The target is an SCP2 domain-containing protein from an Anaerolineales bacterium, and the sequence used here may be just one domain of it. The site spans two helical stretches and the short strand and loops between them, mixing hydrophobic side chains with lysines.

Target: MMAYRDEAHLYACLRELFAQIESDLPQAMDSMLKAKLCIRFDCSEPNAELTINARKRPLQIDYGRSAHRPDLDIDMTGDALHQILLGNLSLTKAVGSKKVKPKGPVWKVMALADLFTHAQKIYPDIFAAQ

The binder is an antibody Fv, numbered sequentially along each chain. Its residues are marked VH or VL, and unmarked residues are the target's.

Starting design: VH: QVQLQESGPGLVKPSETLSLTCTVSGFSLSNYILHWVRQAPGKGLEWLGVILPGIGTIYNTPFTSRLTISVDTSKNQFSLKLSSVTAADTAVYYCARRDLDGDVHWGQGTLVTVSS VL: EIVLTQSPDFQSVTPKEKVTITCRASQSVGEELHWYQQKPDQSPKLLIKHGTTLQSGIPSRFSGSGSGTDFTLTINSLEAEDAATYYCQQGLSFPLTFGQGTKLEIK

Predicted starting complex, target first:
Amino acid sequence: MMAYRDEAHLYACLRELFAQIESDLPQAMDSMLKAKLCIRFDCSEPNAELTINARKRPLQIDYGRSAHRPDLDIDMTGDALHQILLGNLSLTKAVGSKKVKPKGPVWKVMALADLFTHAQKIYPDIFAAQ
Amino acid sequence: QVQLQESGPGLVKPSETLSLTCTVSGFSLSNYILHWVRQAPGKGLEWLGVILPGIGTIYNTPFTSRLTISVDTSKNQFSLKLSSVTAADTAVYYCARRDLDGDVHWGQGTLVTVSS
Amino acid sequence: EIVLTQSPDFQSVTPKEKVTITCRASQSVGEELHWYQQKPDQSPKLLIKHGTTLQSGIPSRFSGSGSGTDFTLTINSLEAEDAATYYCQQGLSFPLTFGQGTKLEIK
Repeated sequence: MMAYRDEAHLYACLRELFAQIESDLPQAMDSMLKAKLCIRFDCSEPNAELTINARKRPLQIDYGRSAHRPDLDIDMTGDALHQILLGNLSLTKAVGSKKVKPKGPVWKVMALADLFTHAQKIYPDIFAAQ
Repeated sequence: QVQLQESGPGLVKPSETLSLTCTVSGFSLSNYILHWVRQAPGKGLEWLGVILPGIGTIYNTPFTSRLTISVDTSKNQFSLKLSSVTAADTAVYYCARRDLDGDVHWGQGTLVTVSS
Repeated sequence: EIVLTQSPDFQSVTPKEKVTITCRASQSVGEELHWYQQKPDQSPKLLIKHGTTLQSGIPSRFSGSGSGTDFTLTINSLEAEDAATYYCQQGLSFPLTFGQGTKLEIK
């Protein structure tokens, strides 16, 4: 059984996640803003797309197709994203197992570390409530 | 000021484990991508692997069974261990930090010779 | 794995001449190609990042061009201090890879 029922379920989880990070811990986004990183997550099963544009303050998130061209483009399954946000799967292990397929300046993957660390603390409750 | 300095034995016997430490100053290890690169005498640069502190490691394919990269943030150090060495592992070993903007800071390098 | 092939392997050059070094990638690296200079017994030094961006403190006689699979490092009006080995390096995908190097000597 897939972790996310459909695209709408995935976006509902991520919208609430990023809203709580912005409200409670906006500094979790500082590394992406410092790097001026525009990153796209291109999910399958379900098909979904998320673009985080940190090129300018404030950071902007597009749910679905975005006009912004990403610097870093990451392909993954919805289940892989779910396990990463739960803290059960590290991003680097997911790249090694080919569950996650980055394209672009791979050294900028580190700009995501603080975000995932904070996300992992609040995501389980958000997922359970959606 | 960012500084990286490699240290470890200059001579290692075949079949033993090569162990190196990179001591850093001027930055926190938890925020940076940390690499090991080597260069055999008269040869080109060879990427060995990377550690993303708190996230994990990625090794170059020939080294996946022999190479361990680790970090100790409390000591501002990250380390390389290469097991079962041969003469082919004789090289200058560099640690390096890649910044999110693409800049790179290199250590001075340390020569390790593998010899009986 | 992305293989980077530099050309030439070696070049002997008269001061003040223009030098061109090429780097060809086995598959597209977009703009994620970087150039290093290495003098004997020294660490590599970053010259150009992202194909074209000159590093602070690097003389303006160095420039980079290209994208995708074909990249060029140019030294306009070579100086004696530019005698070194030059490497390209891709940062698009793991494992990160270097070109085999181009050694420049002064005639």

All structures and binding outcomes described here are computed, not measured. At the start, VH I33 rests on W107 and M110, VH I55 on T92, VH R98 on W107, and VH L100 on M110 and A111. VL L92 meets G104, and VL F94 meets V106. Each mutant is made from the current lead and compared with it.

The first mutant, VH R98->P, replaces the CDR-H3 arginine lying against W107. It ranks worse. The complex cannot be modelled with confidence, so contacts offer no explanation, though proline may distort the loop.

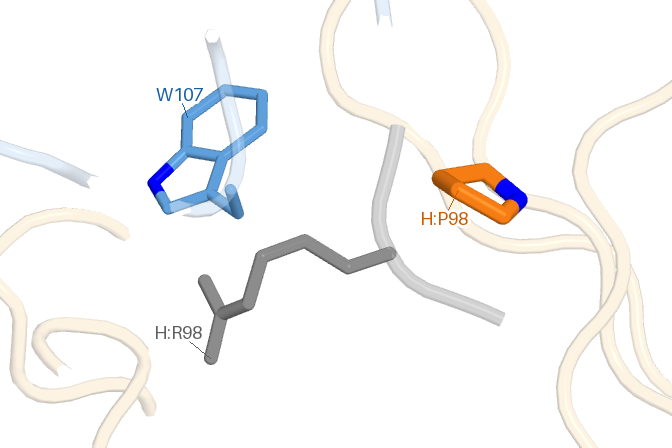
VH R98->P near W107, with the old side chain gray, the new one orange and the target blue. These views use one predicted model apiece and draw its polar contacts as dashes; some don't hold up in repeat predictions, and the text doesn't count them.

VL L92->Y changes the CDR-L3 leucine that touches G104. This mutant ranks far better and becomes the current lead. The tyrosine lies against K103 and G104, and its backbone hydrogen-bonds to that of G104. The pose also shifts: VH I58 reaches V95, VL E32 reaches G104, and VH L100 trades its packing on M110 and A111 for a backbone hydrogen bond to W107. The broad ring probably helps seat the whole Fv more favorably.

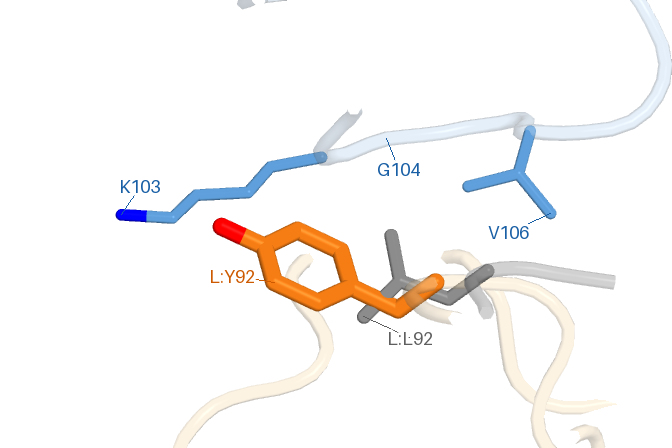
VL L92->Y with K103, G104 and V106.

In the same loop, VL P95->Y replaces a proline that grazes K98. The substitution is predicted to diminish binding greatly. Tyrosine only brushes G96, while VH I58 leaves V95 and the backbone hydrogen bonds from VL G91 to V106 and VH L100 to W107 disappear. A new bond from VH T57 to T92 does not compensate. Proline's rigidity likely holds CDR-L3 in shape.

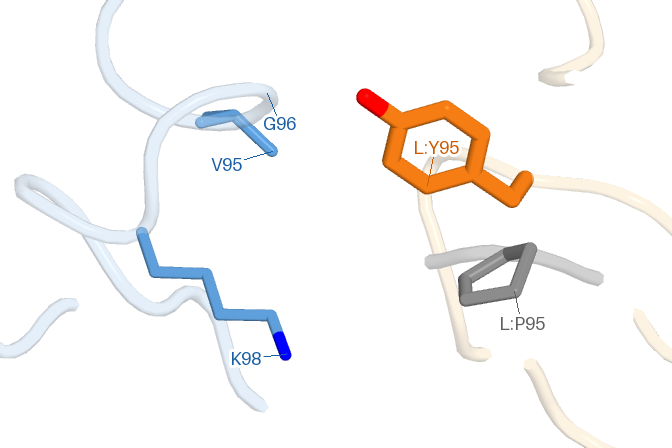
VL P95->Y with V95, G96 and K98.

VL E32->N alters a CDR-L1 glutamate resting on G104 and P105. Affinity is expected to fall. Asparagine touches the same residues, so the contacts leave the loss unexplained.

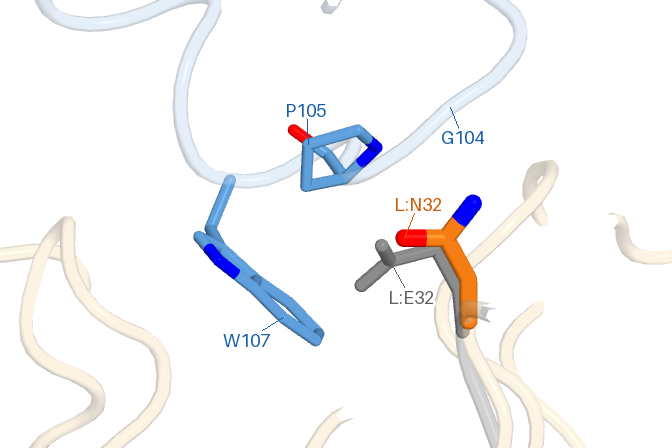
VL E32->N beside G104, P105 and W107.

The next mutant pairs VH R98->T with VL G91->Y. The arginine touches W107, and the CDR-L3 glycine bonds backbone to backbone with V106. The pair ranks worse. Both new residues contact W107, the V106 bond survives, and VH T57 gains a backbone hydrogen bond to T92. The contacts do not account for the drop, and neither substitution can be singled out.

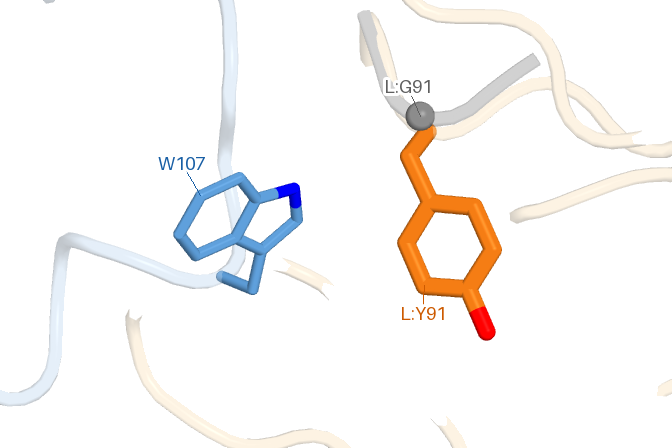
VL G91->Y beside W107.

VL Y92->V puts a small, branched residue in place of the tyrosine on K103 and G104. This is expected to reduce affinity. Valine still touches both, but the backbone bond to G104 is lost and VL F94 leaves P102. It may be too small to brace the loop as the ring does.

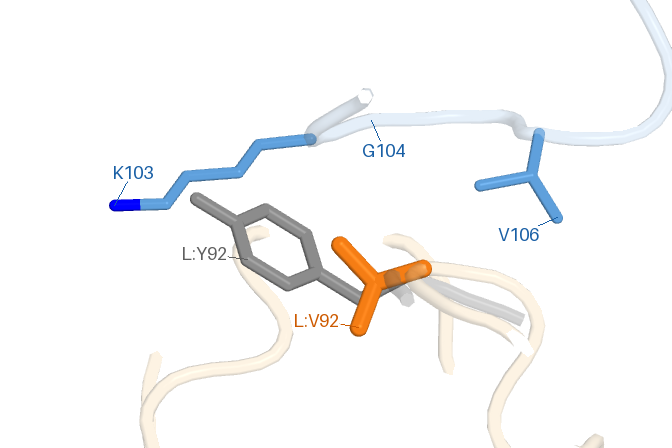
VL Y92->V with K103, G104 and V106.

With VL G91->I, the glycine bonded to V106 is changed alone. The mutant ranks worse. Isoleucine keeps that bond and reaches W107, but VL E32 loses G104 and VL F94 loses P102. Bulk here seems to nudge neighboring residues off the target.

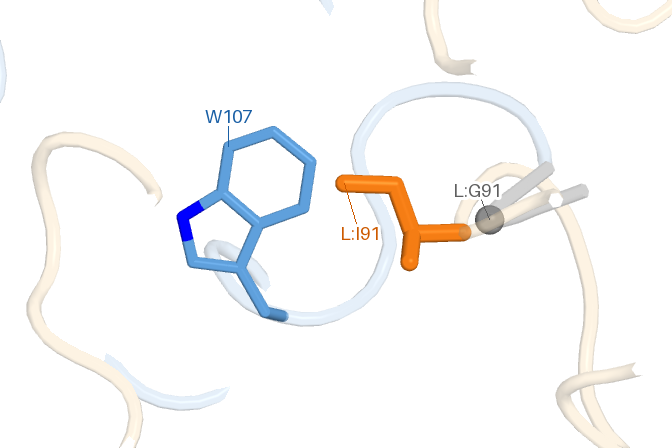
VL G91->I beside W107.

VH R98->Y and VL L96->F introduce rings in place of the arginine on W107 and a CDR-L3 leucine that skims V106. Together they are predicted to diminish binding sharply. VL F96 meets W107, but VH Y98 finds no stable contact and the pose moves. VH I55 leaves A113 for V95, and VH I58 loses T92 and V95, although VH L52 gains W107 and VH L100 gains A111. Crowding near W107 is a plausible cause.

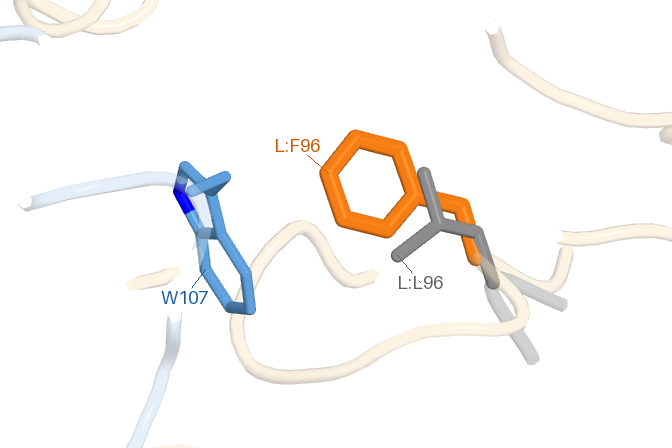
VL L96->F near W107, with the old binder laid onto the new pose.

Another mutant combines VH L52->H, at a CDR-H2 leucine touching M110, with VL Y92->P, at the tyrosine on K103 and G104. It ranks far worse. No reliable pose emerges, so it is unclear whether the more polar histidine, the constraining proline or both are responsible.

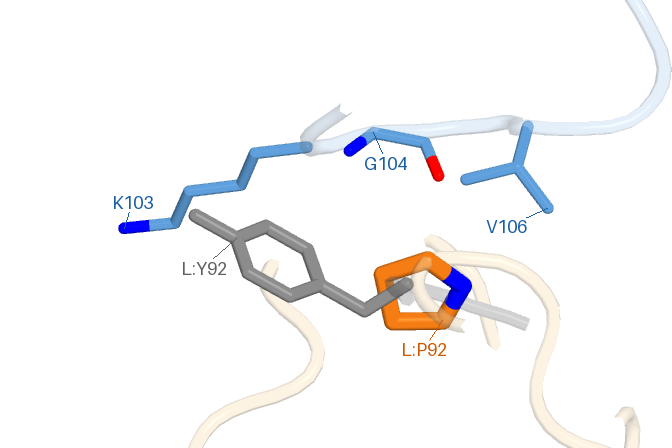
VL Y92->P with K103, G104 and V106.

VH T57->P changes a CDR-H2 threonine in faint contact with T92, while VH R98->I replaces the arginine on W107. The combination is expected to reduce affinity. Both contacts persist, but VH L100 loses its backbone bond to W107. Merely touching the tryptophan may not replace what arginine does, though the proline could also be at fault.

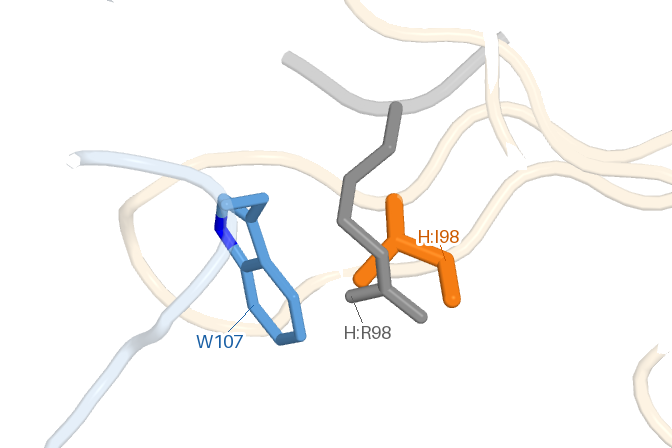
VH R98->I beside W107.

In CDR-H3, VH D99->F replaces an aspartate that scarcely reaches W107. Predicted binding is essentially unchanged, and the substitution is not kept. Phenylalanine is equally peripheral, so its ring probably has little to pack against.

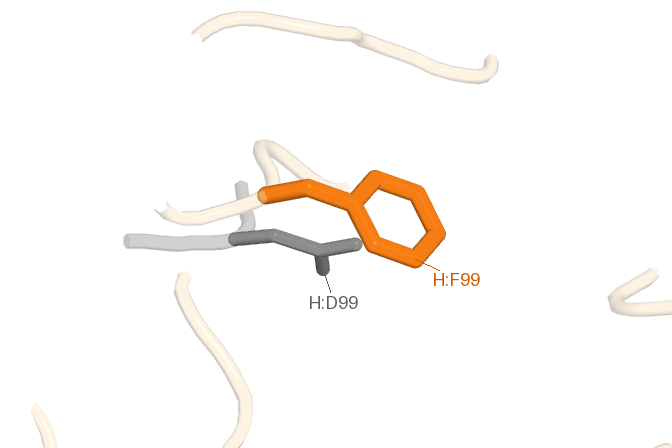
VH D99->F, with no target residue close enough to be drawn.

VH L52->F and VH G54->K both fall in CDR-H2, where the leucine touches M110 and the glycine has no lasting target contact. The pair is predicted to boost binding, and both enter the current lead. Phenylalanine spreads over W107, V109 and M110, while lysine finds no steady partner. Better coverage of this hydrophobic patch is a likely reason, but the mutant does not separate the two substitutions.

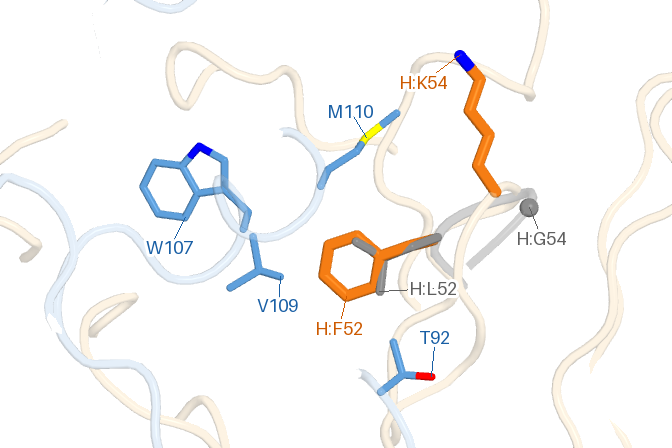
VH L52->F and VH G54->K with T92, W107, V109 and M110.

VH I55->V shortens a CDR-H2 side chain that contacts T92, M110 and A113. It ranks about the same, and isoleucine stays. Valine retains only A113, which suggests that isoleucine's other contacts contribute little.

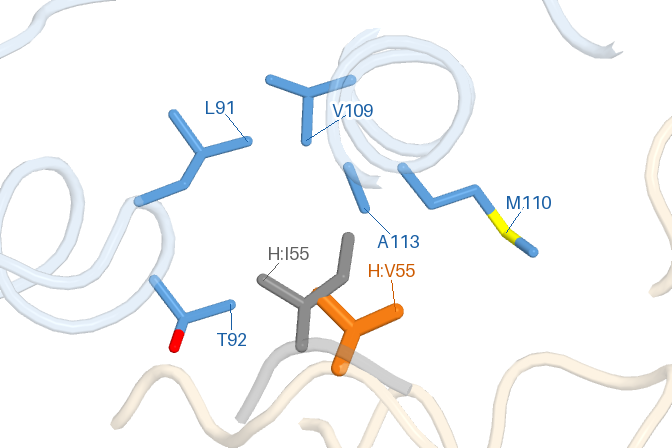
VH I55->V with L91, T92, V109, M110 and A113.

VH G102->N in CDR-H3 and VL H50->Y in CDR-L2 change residues at the fringe of W107. Expected affinity holds level, so neither is carried forward. Both new side chains settle against the tryptophan, yet this extra contact brings no apparent net benefit.

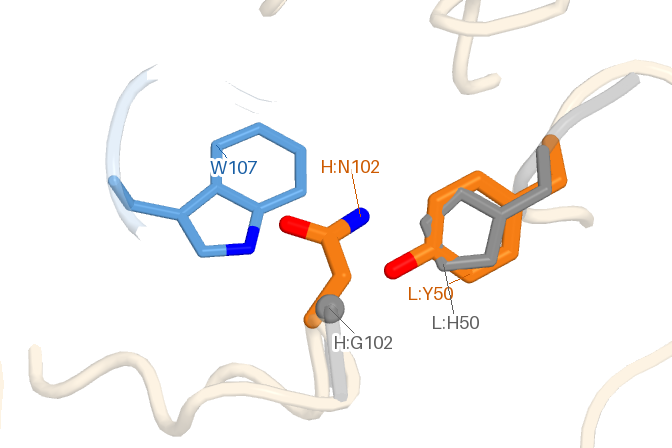
VL H50->Y and VH G102->N around W107.

VH T57->L is next combined with VL Y92->V. The threonine now makes a backbone hydrogen bond to T92, and the tyrosine lies on K103 and G104. This mutant ranks far worse. Those contacts remain, including the backbone bond to G104. In addition, VH P53 reaches M110, VH I55 reaches L91, and VH K54 forms a salt bridge with D114. The contacts do not explain the loss, but the earlier valine mutant suggests that removing the ring contributes.

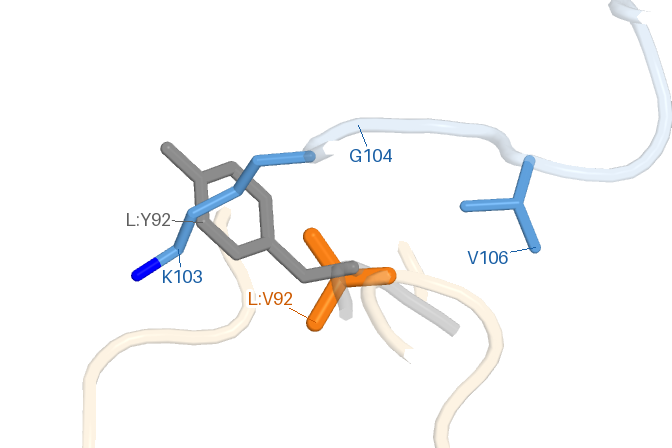
VL Y92->V near K103, G104 and V106.

VH F52->S exchanges the ring covering W107, V109 and M110 for a small polar group. Binding is predicted to diminish. Serine keeps only M110. A salt bridge from VH K54 to D114 appears, as do backbone hydrogen bonds from VH I55 to T92 and VH D99 to W107, but these apparently cannot replace the hydrophobic packing. This single substitution supports a role for the phenylalanine itself.

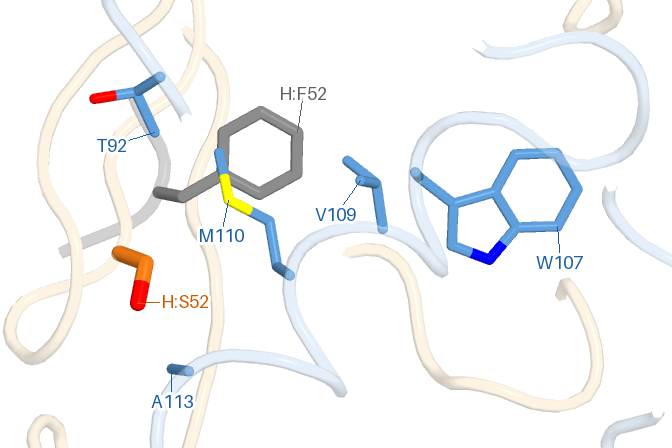
VH F52->S with T92, W107, V109, M110 and A113.

VH I55->L moves the branch point of the side chain touching T92, M110 and A113. It is expected to enhance affinity and joins the current lead. Leucine nestles against L91, V109, M110 and A113 and makes a backbone hydrogen bond to T92, while VH L100 regains M110. Isoleucine and valine both branch next to the backbone and rank alike, so branching farther out probably fits better between the helices.

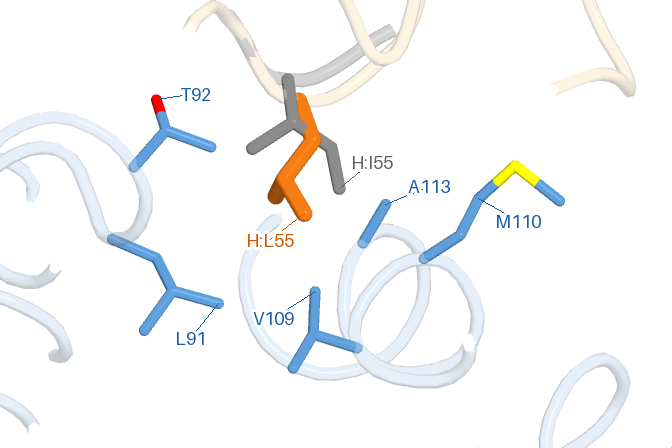
VH I55->L with L91, T92, V109, M110 and A113.

The best design overall carries VL L92->Y, VH L52->F, VH G54->K and VH I55->L. It ranks far better than the start, and its interface is predicted with confidence.

Final design: VH: QVQLQESGPGLVKPSETLSLTCTVSGFSLSNYILHWVRQAPGKGLEWLGVIFPKLGTIYNTPFTSRLTISVDTSKNQFSLKLSSVTAADTAVYYCARRDLDGDVHWGQGTLVTVSS VL: EIVLTQSPDFQSVTPKEKVTITCRASQSVGEELHWYQQKPDQSPKLLIKHGTTLQSGIPSRFSGSGSGTDFTLTINSLEAEDAATYYCQQGYSFPLTFGQGTKLEIK

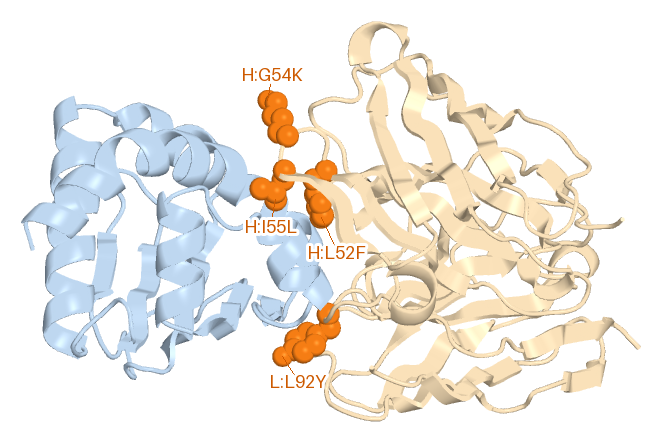
The final complex, with the target pale blue, the binder pale orange and side chains that differ from the start as orange spheres.

The predictions favor a binder that covers two neighboring surfaces. On the helical patch of L91, W107, V109, M110 and A113, they prefer an aromatic ring at VH 52 and leucine at VH 55, supported by VH I33 and VH L100, with VH T57 and VH I58 engaging T92. Along P102 to V106, they prefer tyrosine at VL 92, accompanied by VL E32, VL F94 and backbone hydrogen bonds from CDR-L3 to G104 and V106.

They also favor keeping glycine at VL 91, proline at VL 95 and arginine at VH 98, although most replacements of that arginine come with a second substitution. The changes to avoid are small residues at VH 52 or VL 92, bulk at VL 91 and, more tentatively, new prolines in the binding loops. Extra contact with W107 is not enough to improve predicted binding, and a larger side chain seems to help only where it fits the surface and leaves the loops well seated.